Editing a nanobody against a DUF559 domain-containing protein

The target was a DUF559 domain-containing protein from Actinomycetes.

Target sequence: MHVQARVVDERGVVLARVDFLFDQGVIGEFDGRVKYSSHLRPGETSADVVFREKLREDALREAGWIVIRWTWAVLAHPDRLIQRIRRALDEAHRQQRPSRLWVPAA

Starting nanobody: QVQLVEYGGGSVQAGGYLRLSCVASGSIDYFIYIGWYRQAPGKERELVASITQGGTIGYADSVKGRFTISRDNAKNTVYLQMNSLKPEDTAVYYCAALDPGNLSITYWGQGTQVTVSS

Computed backbone of the complex, before any changes:
Amino acid sequence: MHVQARVVDERGVVLARVDFLFDQGVIGEFDGRVKYSSHLRPGETSADVVFREKLREDALREAGWIVIRWTWAVLAHPDRLIQRIRRALDEAHRQQRPSRLWVPAA
Amino acid sequence: QVQLVEYGGGSVQAGGYLRLSCVASGSIDYFIYIGWYRQAPGKERELVASITQGGTIGYADSVKGRFTISRDNAKNTVYLQMNSLKPEDTAVYYCAALDPGNLSITYWGQGTQVTVSS
């Protein structure tokens, strides 16, 4: 597992920086900063933030990654989070995708 | 195999403070996160505070501004500083951890009692 890894495309362009990355093809995202919609950009609503985060997540999935979000509600039941991570790791292993590209945090 | 042991519980009057410690045993280089949970008699266990491997911290609304979570990786220890304690903070406090090297179970401590009297 790696923290703050950068997912890249085949040209080396950074697609996203992610909270947790498992080499097997799973990304874990801790959702603490979106909990109360306090991360608005100028002129942005809470709905705009949600949509922007969905587009980012879709881009990661298009690059072949399985994405799990770790919310406060999920952490209240940590066995549930374990099962989500294990299922994602098993799915990533079955896919056998060789082209999931990333580099360490700078 | 990870073992977690909580220390620092006890009885204190309202307005007082306590510091809890969660000491991990065994060889653990990375947790996905470590959380403090509490369970009062007749209530469900609730998440109180959490800290991720990357340093992201969360708190329950009921403790924000009064409790502080921190960690010392060299000592394999996570702390919960509890200030301005209230009778409603009375509970058994547990630490829990997710180890990415063993995703078969959540590791739990045995708990430490905190009692806050009026």

Every structure and outcome here reflects a computed view of the interface, and none was measured in a laboratory.

Step 1 applied G58H+L98Q to the starting nanobody, the initial template (the best design so far). Binder G58 in CDR2 grazed target W72, while L98 in CDR3 lay against target L81 and I82. The mutant was classified as strongly affinity-reducing in the prediction and was dropped. No reliable pose emerged, though a polar amide plausibly suited that hydrophobic patch poorly.

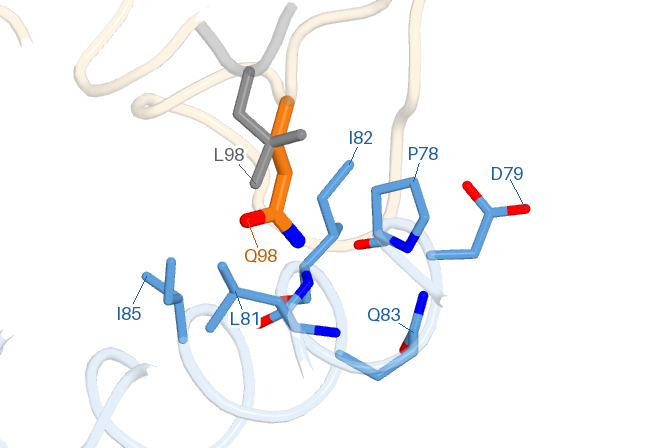
L98Q is overlaid on the earlier pose near target L81 and I82, with the old side chain gray, the new one orange and target residues blue. Throughout, dashed lines are the polar contacts of just the one model drawn; a bond that most other predictions lack is treated as absent in the text.

Step 2 was Y33F+L98V. Binder Y33 in CDR1 rested on target L75, and L98 on target L81 and I82. Modeling suggested that the binder gained affinity, and this became the template. F33 reached target P78 and L81 as well as L75, while V98 kept only I82. Removing the hydroxyl and shortening residue 98 may have let the ring settle into the nonpolar surface, but neither edit was tested alone.

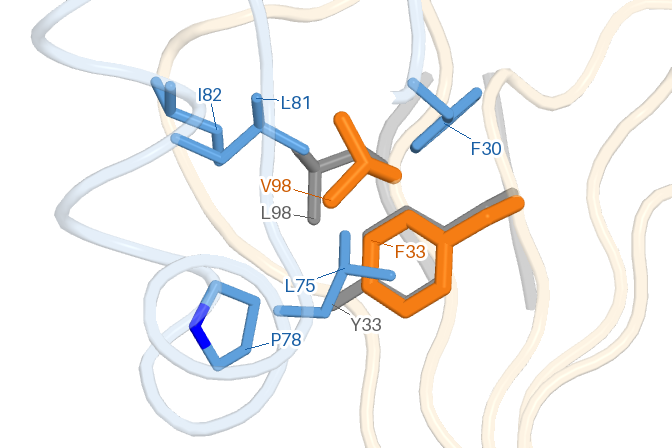
Y33F+L98V is shown with target L75, P78, L81 and I82.

Step 3 was G58A+T106V. Binder G58 skimmed target W72, and T106 in CDR3 touched target P78 and hydrogen-bonded to D79. The variant was predicted only to match the template, which stayed. Binder A58 and A60 met target W72, and V106 exchanged the hydrogen bond for contact with target I82. Added packing perhaps offset the lost bond.

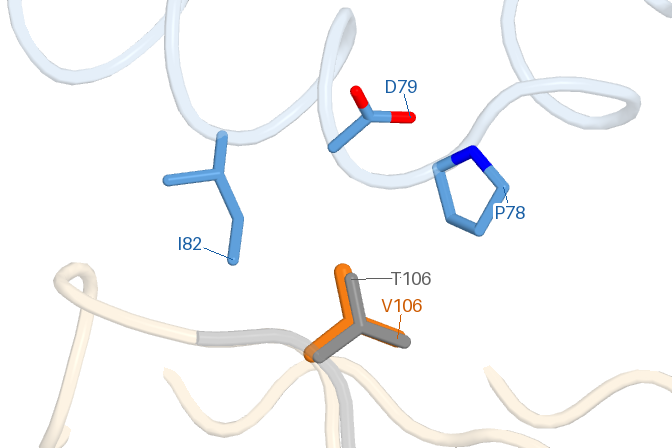
T106V is shown with target P78, D79 and I82.

Step 4 was Y30Q+S50T. Binder Y30 in CDR1 brushed target M1, and S50 in CDR2 brushed target W72 and L75. Following these edits, the target was predicted to be bound about as well as before, so neither was kept. Both new residues remained peripheral, which probably explained the indifference, although binder A60 gained contact with target W72.

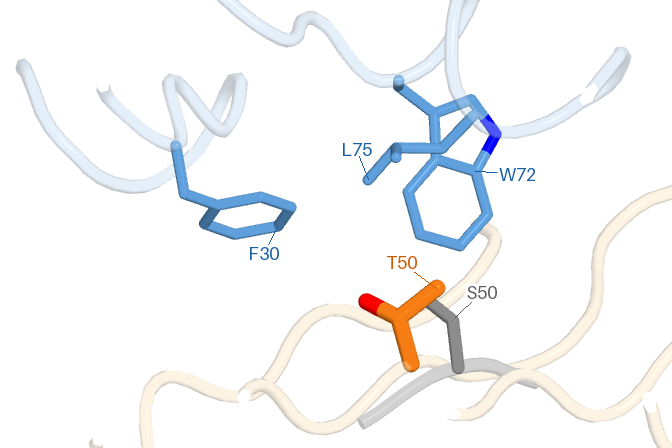
S50T is shown with target F30, W72 and L75.

Step 5 was Q53G+V98I. Binder Q53 in CDR2 lay on target V3 and F20, and V98 on target I82. The pair produced roughly equivalent modelled binding, and the template stood. G53 largely let go of its partners, while I98 added target P78 and L81. Either a loss balanced a gain or both edits mattered little.

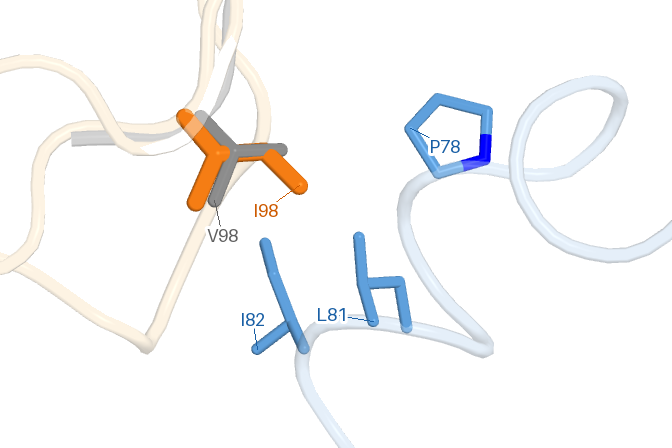
V98I is shown with target P78, L81 and I82.

Step 6 was G58N+V98A, replacing binder residues at the edge of target W72 and against target I82, respectively. Predicted binding strength was lower than for the template, which was retained. N58 met target F30 and W72, and A98 still reached I82. Within CDR3, P100 gained target F22 and I85 while L103 lost its packing against target R86. Alanine may have underfilled its site and let the loop shift.

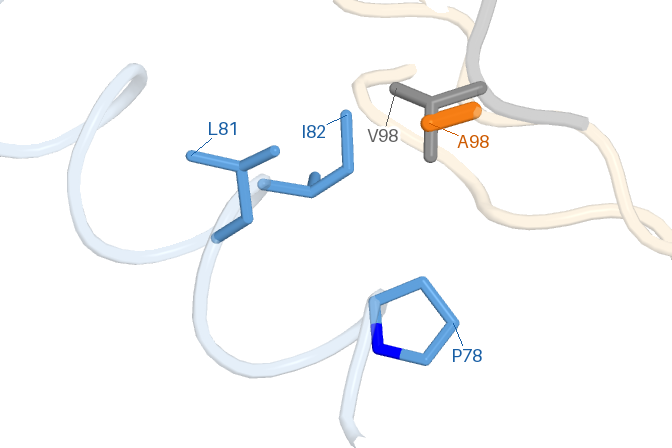
V98A is shown with target P78, L81 and I82.

Step 7 was I32L+V98Y. Binder I32 in CDR1 contacted target M1, F20 and W70, and V98 contacted target I82. The prediction classed this mutant as sharply affinity-reducing, and it was discarded. L32 added target L81 and Y98 added target P78, but binder framework residues Y37 and W108 lost P78, and T106 lost a hydrogen bond to target D79. The bulky tyrosine may have pushed its neighbors off the helix.

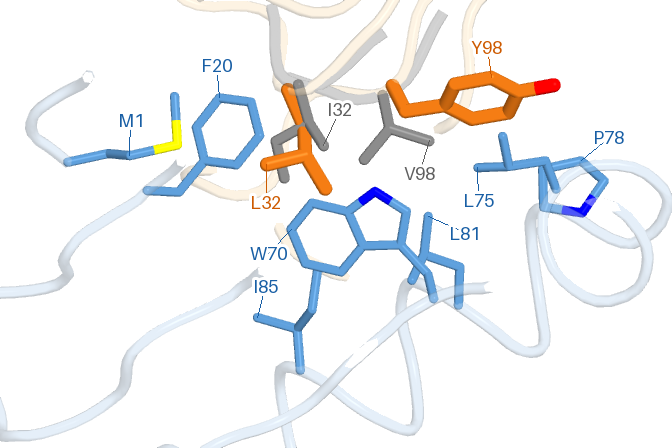
I32L+V98Y is shown with target M1, F20, W70, P78 and L81.

Step 8 was G54P+P100G. Binder G54 in CDR2 scarcely reached target Q4, and P100 in CDR3 leaned on target M1. Modeling suggested a gain in affinity, and both edits entered the template. P54 now pressed against Q4, while G100 only grazed target M1 and F22. Binder Y30 picked up M1, and L103 lost its packing against target R86. Proline may have steadied CDR2 while glycine relaxed CDR3, though their shares could not be separated.

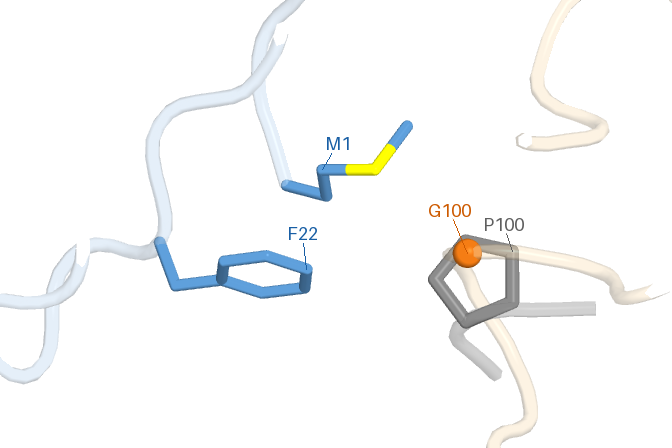
P100G is shown with target M1 and F22.

Step 9 was Y30M+Q53F. Binder Y30 touched target M1 and V3, and Q53 touched target V3 and F20. With these edits the variant was expected to equal the template, so nothing was carried forward. M30 kept only M1, and F53 had the same partners as the glutamine. The ring apparently found little extra surface to bury.

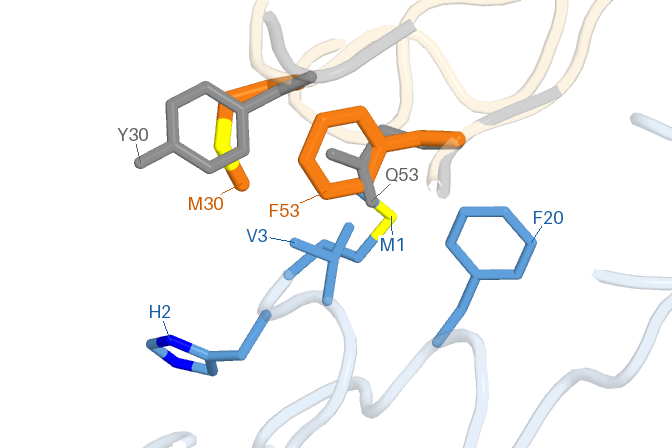
Y30M+Q53F is shown with target M1, V3 and F20.

Step 10 was F33D+Y59N. Binder F33 sat among target L75, P78 and L81, and Y59 in CDR2 skimmed target W72. Following the edits, the target was predicted to be bound far worse, and the template stayed. The variant had no dependable pose. The likeliest cause was the charged aspartate, which is costly to strip of water in a hydrophobic site.

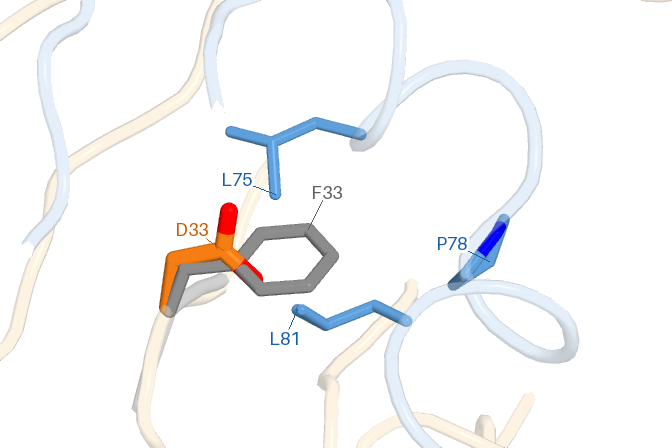
F33D is overlaid on the earlier pose beside target L75, P78 and L81.

Step 11 was Y30F+Y59G. Binder Y30 lay against target M1 and V3, and Y59 lightly touched target W72. Compared with the template, the pair produced similar predicted binding and was not adopted. The new phenylalanine kept M1, and G59 made no lasting contact. Binder I32 traded target W70 for target F30, while Y37 and P54 lost target P78 and Q4, respectively. The contacts did not explain why these losses cost so little.

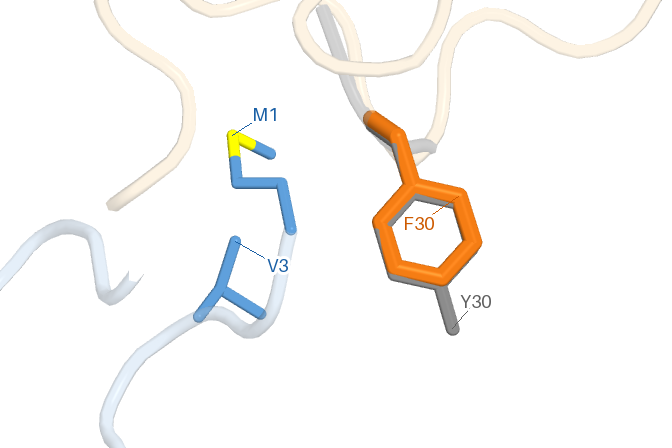
Y30F is shown with target M1 and V3.

Step 12 was G58D+Y59M, at two binder positions on the fringe of target W72. Computed binding strength seemed level with the template, which remained. D58 formed a salt bridge with target R33 and met W72, and M59 made a backbone hydrogen bond to R33. Binder P54 and A60 also gained target F20 and W72, respectively. The polar bonds may only have repaid the cost of displacing water.

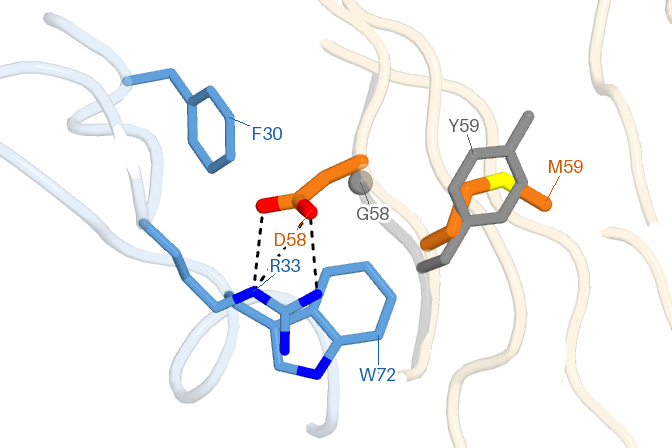
G58D+Y59M is shown with target F30, R33 and W72.

Step 13 was I32F+F33L. Binder I32 rested on target F20 and W70, and F33 on target L75, P78 and L81. The predicted classification was strongly affinity-reducing, and the mutant was set aside. F32 added target M1 and L81, but L33 held only L75. Binder Y30, Q53 and P54 lost target M1, F20 and Q4, respectively, though P54 gained F20. Moving the ring one position along probably underfilled one site and crowded the next.

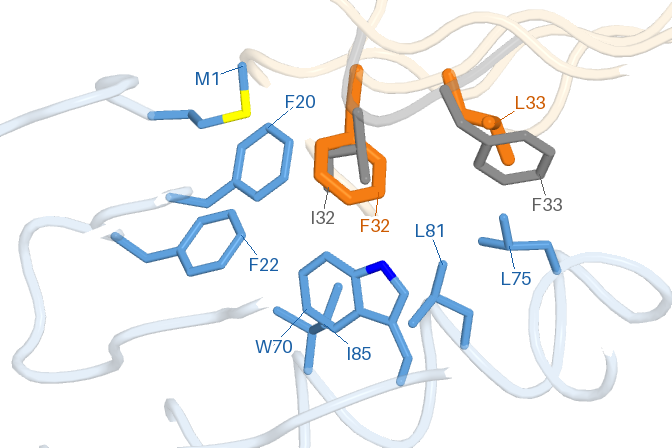
I32F+F33L is shown with target M1, F20, W70, L75 and L81.

Step 14 was P54T+T106A. Binder P54 touched target Q4, while T106 touched target P78 and hydrogen-bonded to the backbone and side chain of D79. Modeling suggested that the binder retained its affinity, and the template was unchanged. T54 added target D19, A106 lost the hydrogen bonds, and binder V98 gained P78. Those bonds therefore seemed replaceable, as in step 3.

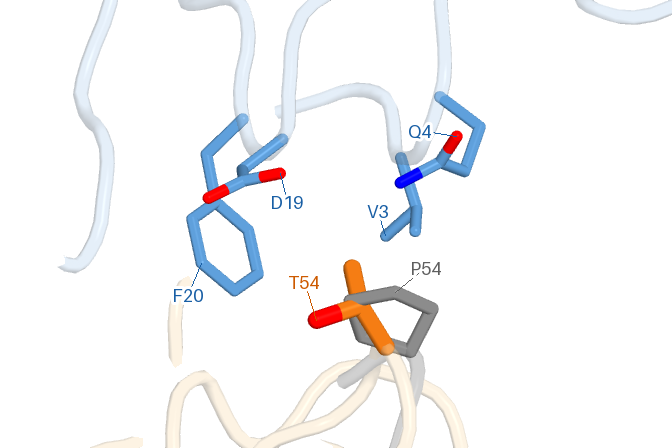
P54T is shown with target V3, Q4, D19 and F20.

Step 15 was Y30H+V98A. Binder Y30 contacted target M1 and V3, and V98 contacted target I82. The template was predicted to remain the better binder and was kept. H30 only brushed M1, A98 still touched I82, and binder P54 gained target F20. The echo of step 6 suggested that alanine was too small here, although it again came with another edit.

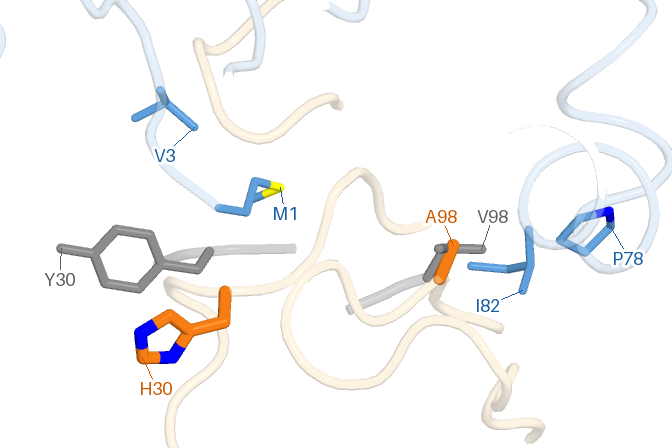
Y30H+V98A is shown with target M1, V3, P78 and I82.

Step 16 was F31Y+V98F. Binder F31 in CDR1 grazed target F20, and V98 sat against target I82. Following these edits, the target was expected to be bound far more weakly, and both were dropped. Y31 stayed marginal, while F98 spread over target L81, I82 and I85. Binder F33 lost target P78 and L81, and Y30 lost target M1. A ring at 98 probably competed with F33 for space.

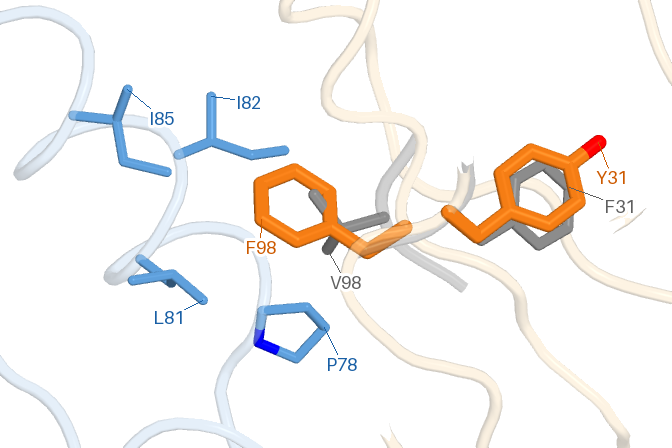
F31Y+V98F is shown with target P78, L81, I82 and I85.

Step 17 was Q53G+G101N. Binder Q53 lay on target V3 and F20, and G101 in CDR3 had no stable partner. The pair produced tighter predicted binding and became the template. N101 hydrogen-bonded to the backbone of target M1. As G53 withdrew, binder P54 gained target V3, D19 and F20, although Y30 lost target M1 and Y37 lost target P78. Q53G had brought no net gain alongside V98I, so the benefit may have come from the new bond, from room made for the proline now at 54, or from both.

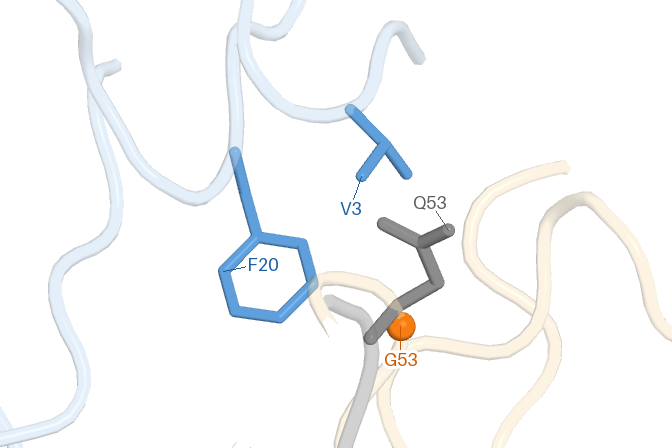
Q53G is shown with target V3 and F20.

Step 18 was G58V+G100L. Binder G58 skimmed target W72, and G100 skimmed target M1 and F22. Modelled binding strength was far lower than for the template, which stood. V58 engaged target F30 and W72, and L100 engaged M1 and F22. However, binder N101 lost its hydrogen bond, T52 lost target F30 and L103 lost target F22. The added side chains seemed to displace established contacts.

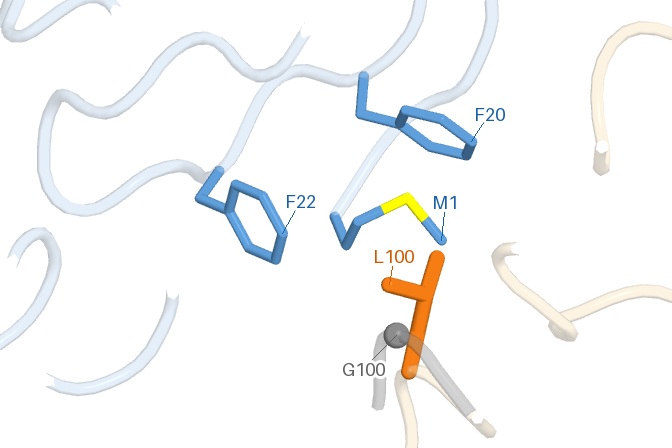
G100L is shown with target M1, F20 and F22.

Step 19 was Y30T+I105G. Binder Y30 made glancing contact with target M1, as did I105 in CDR3 with target I82. The mutant was classified as affinity-neutral in the prediction and was not kept. Both positions stayed peripheral, which likely limited their effect. Binder L103 shifted its packing from target F22 to R86, and W108 lost target P78.

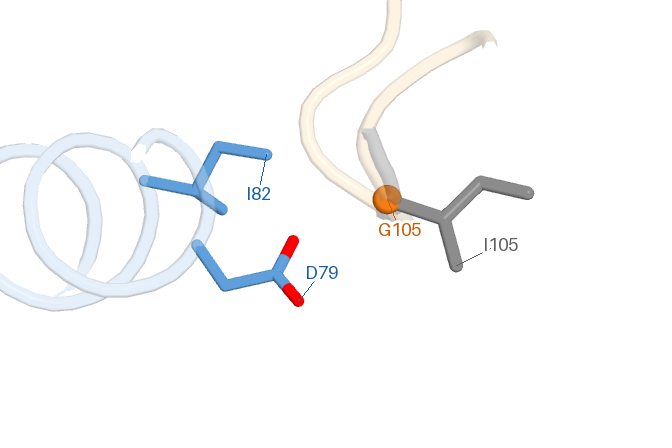
I105G is shown with target D79 and I82.

The best design was the template from step 17. It carried Y33F+Q53G+G54P+L98V+P100G+G101N and was predicted to bind far better than the start, with a confidently modelled interface.

Final nanobody: QVQLVEYGGGSVQAGGYLRLSCVASGSIDYFIFIGWYRQAPGKERELVASITGPGTIGYADSVKGRFTISRDNAKNTVYLQMNSLKPEDTAVYYCAAVDGNNLSITYWGQGTQVTVSS

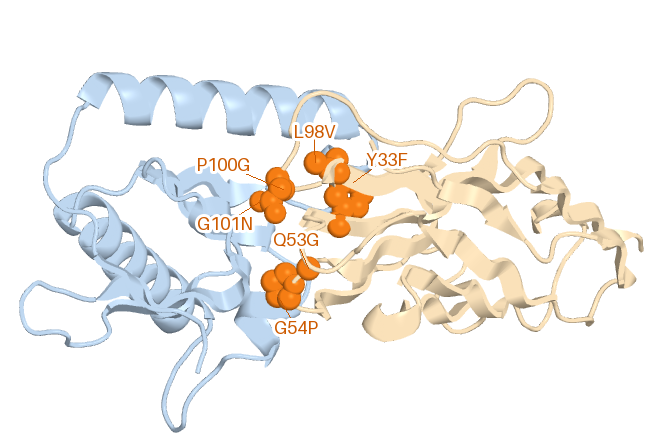
The final complex is shown with the target pale blue, the binder pale orange and side chains that differ from the start as orange spheres.

Overall, the predictions favored a closely fitted nonpolar surface against target L75, P78, L81 and I82, with phenylalanine at binder position 33 and a medium branched side chain, valine or isoleucine, at 98. Binder I32 covered target F20 and W70, while T52 and T56 met target F30. Framework residues Y37, L47 and W108 held the target stretch from W72 to P78, and binder L103 reached target F22, I85 and R86. In the loops, the favored combination was glycine at 53 and 100, proline at 54, and asparagine at 101 to bond with the target backbone. Binder positions 30, 59 and 106 tolerated varied side chains.

The predictions disfavored variants with aspartate or leucine at 33, with alanine, glutamine or an aromatic ring at 98, with a ring at 32, or with added bulk at 58 and 100 together. Because edits came in pairs, these assignments remained inferences. The recurring lesson was to avoid side chains that gained contacts by dislodging their neighbors from the hydrophobic core of the interface.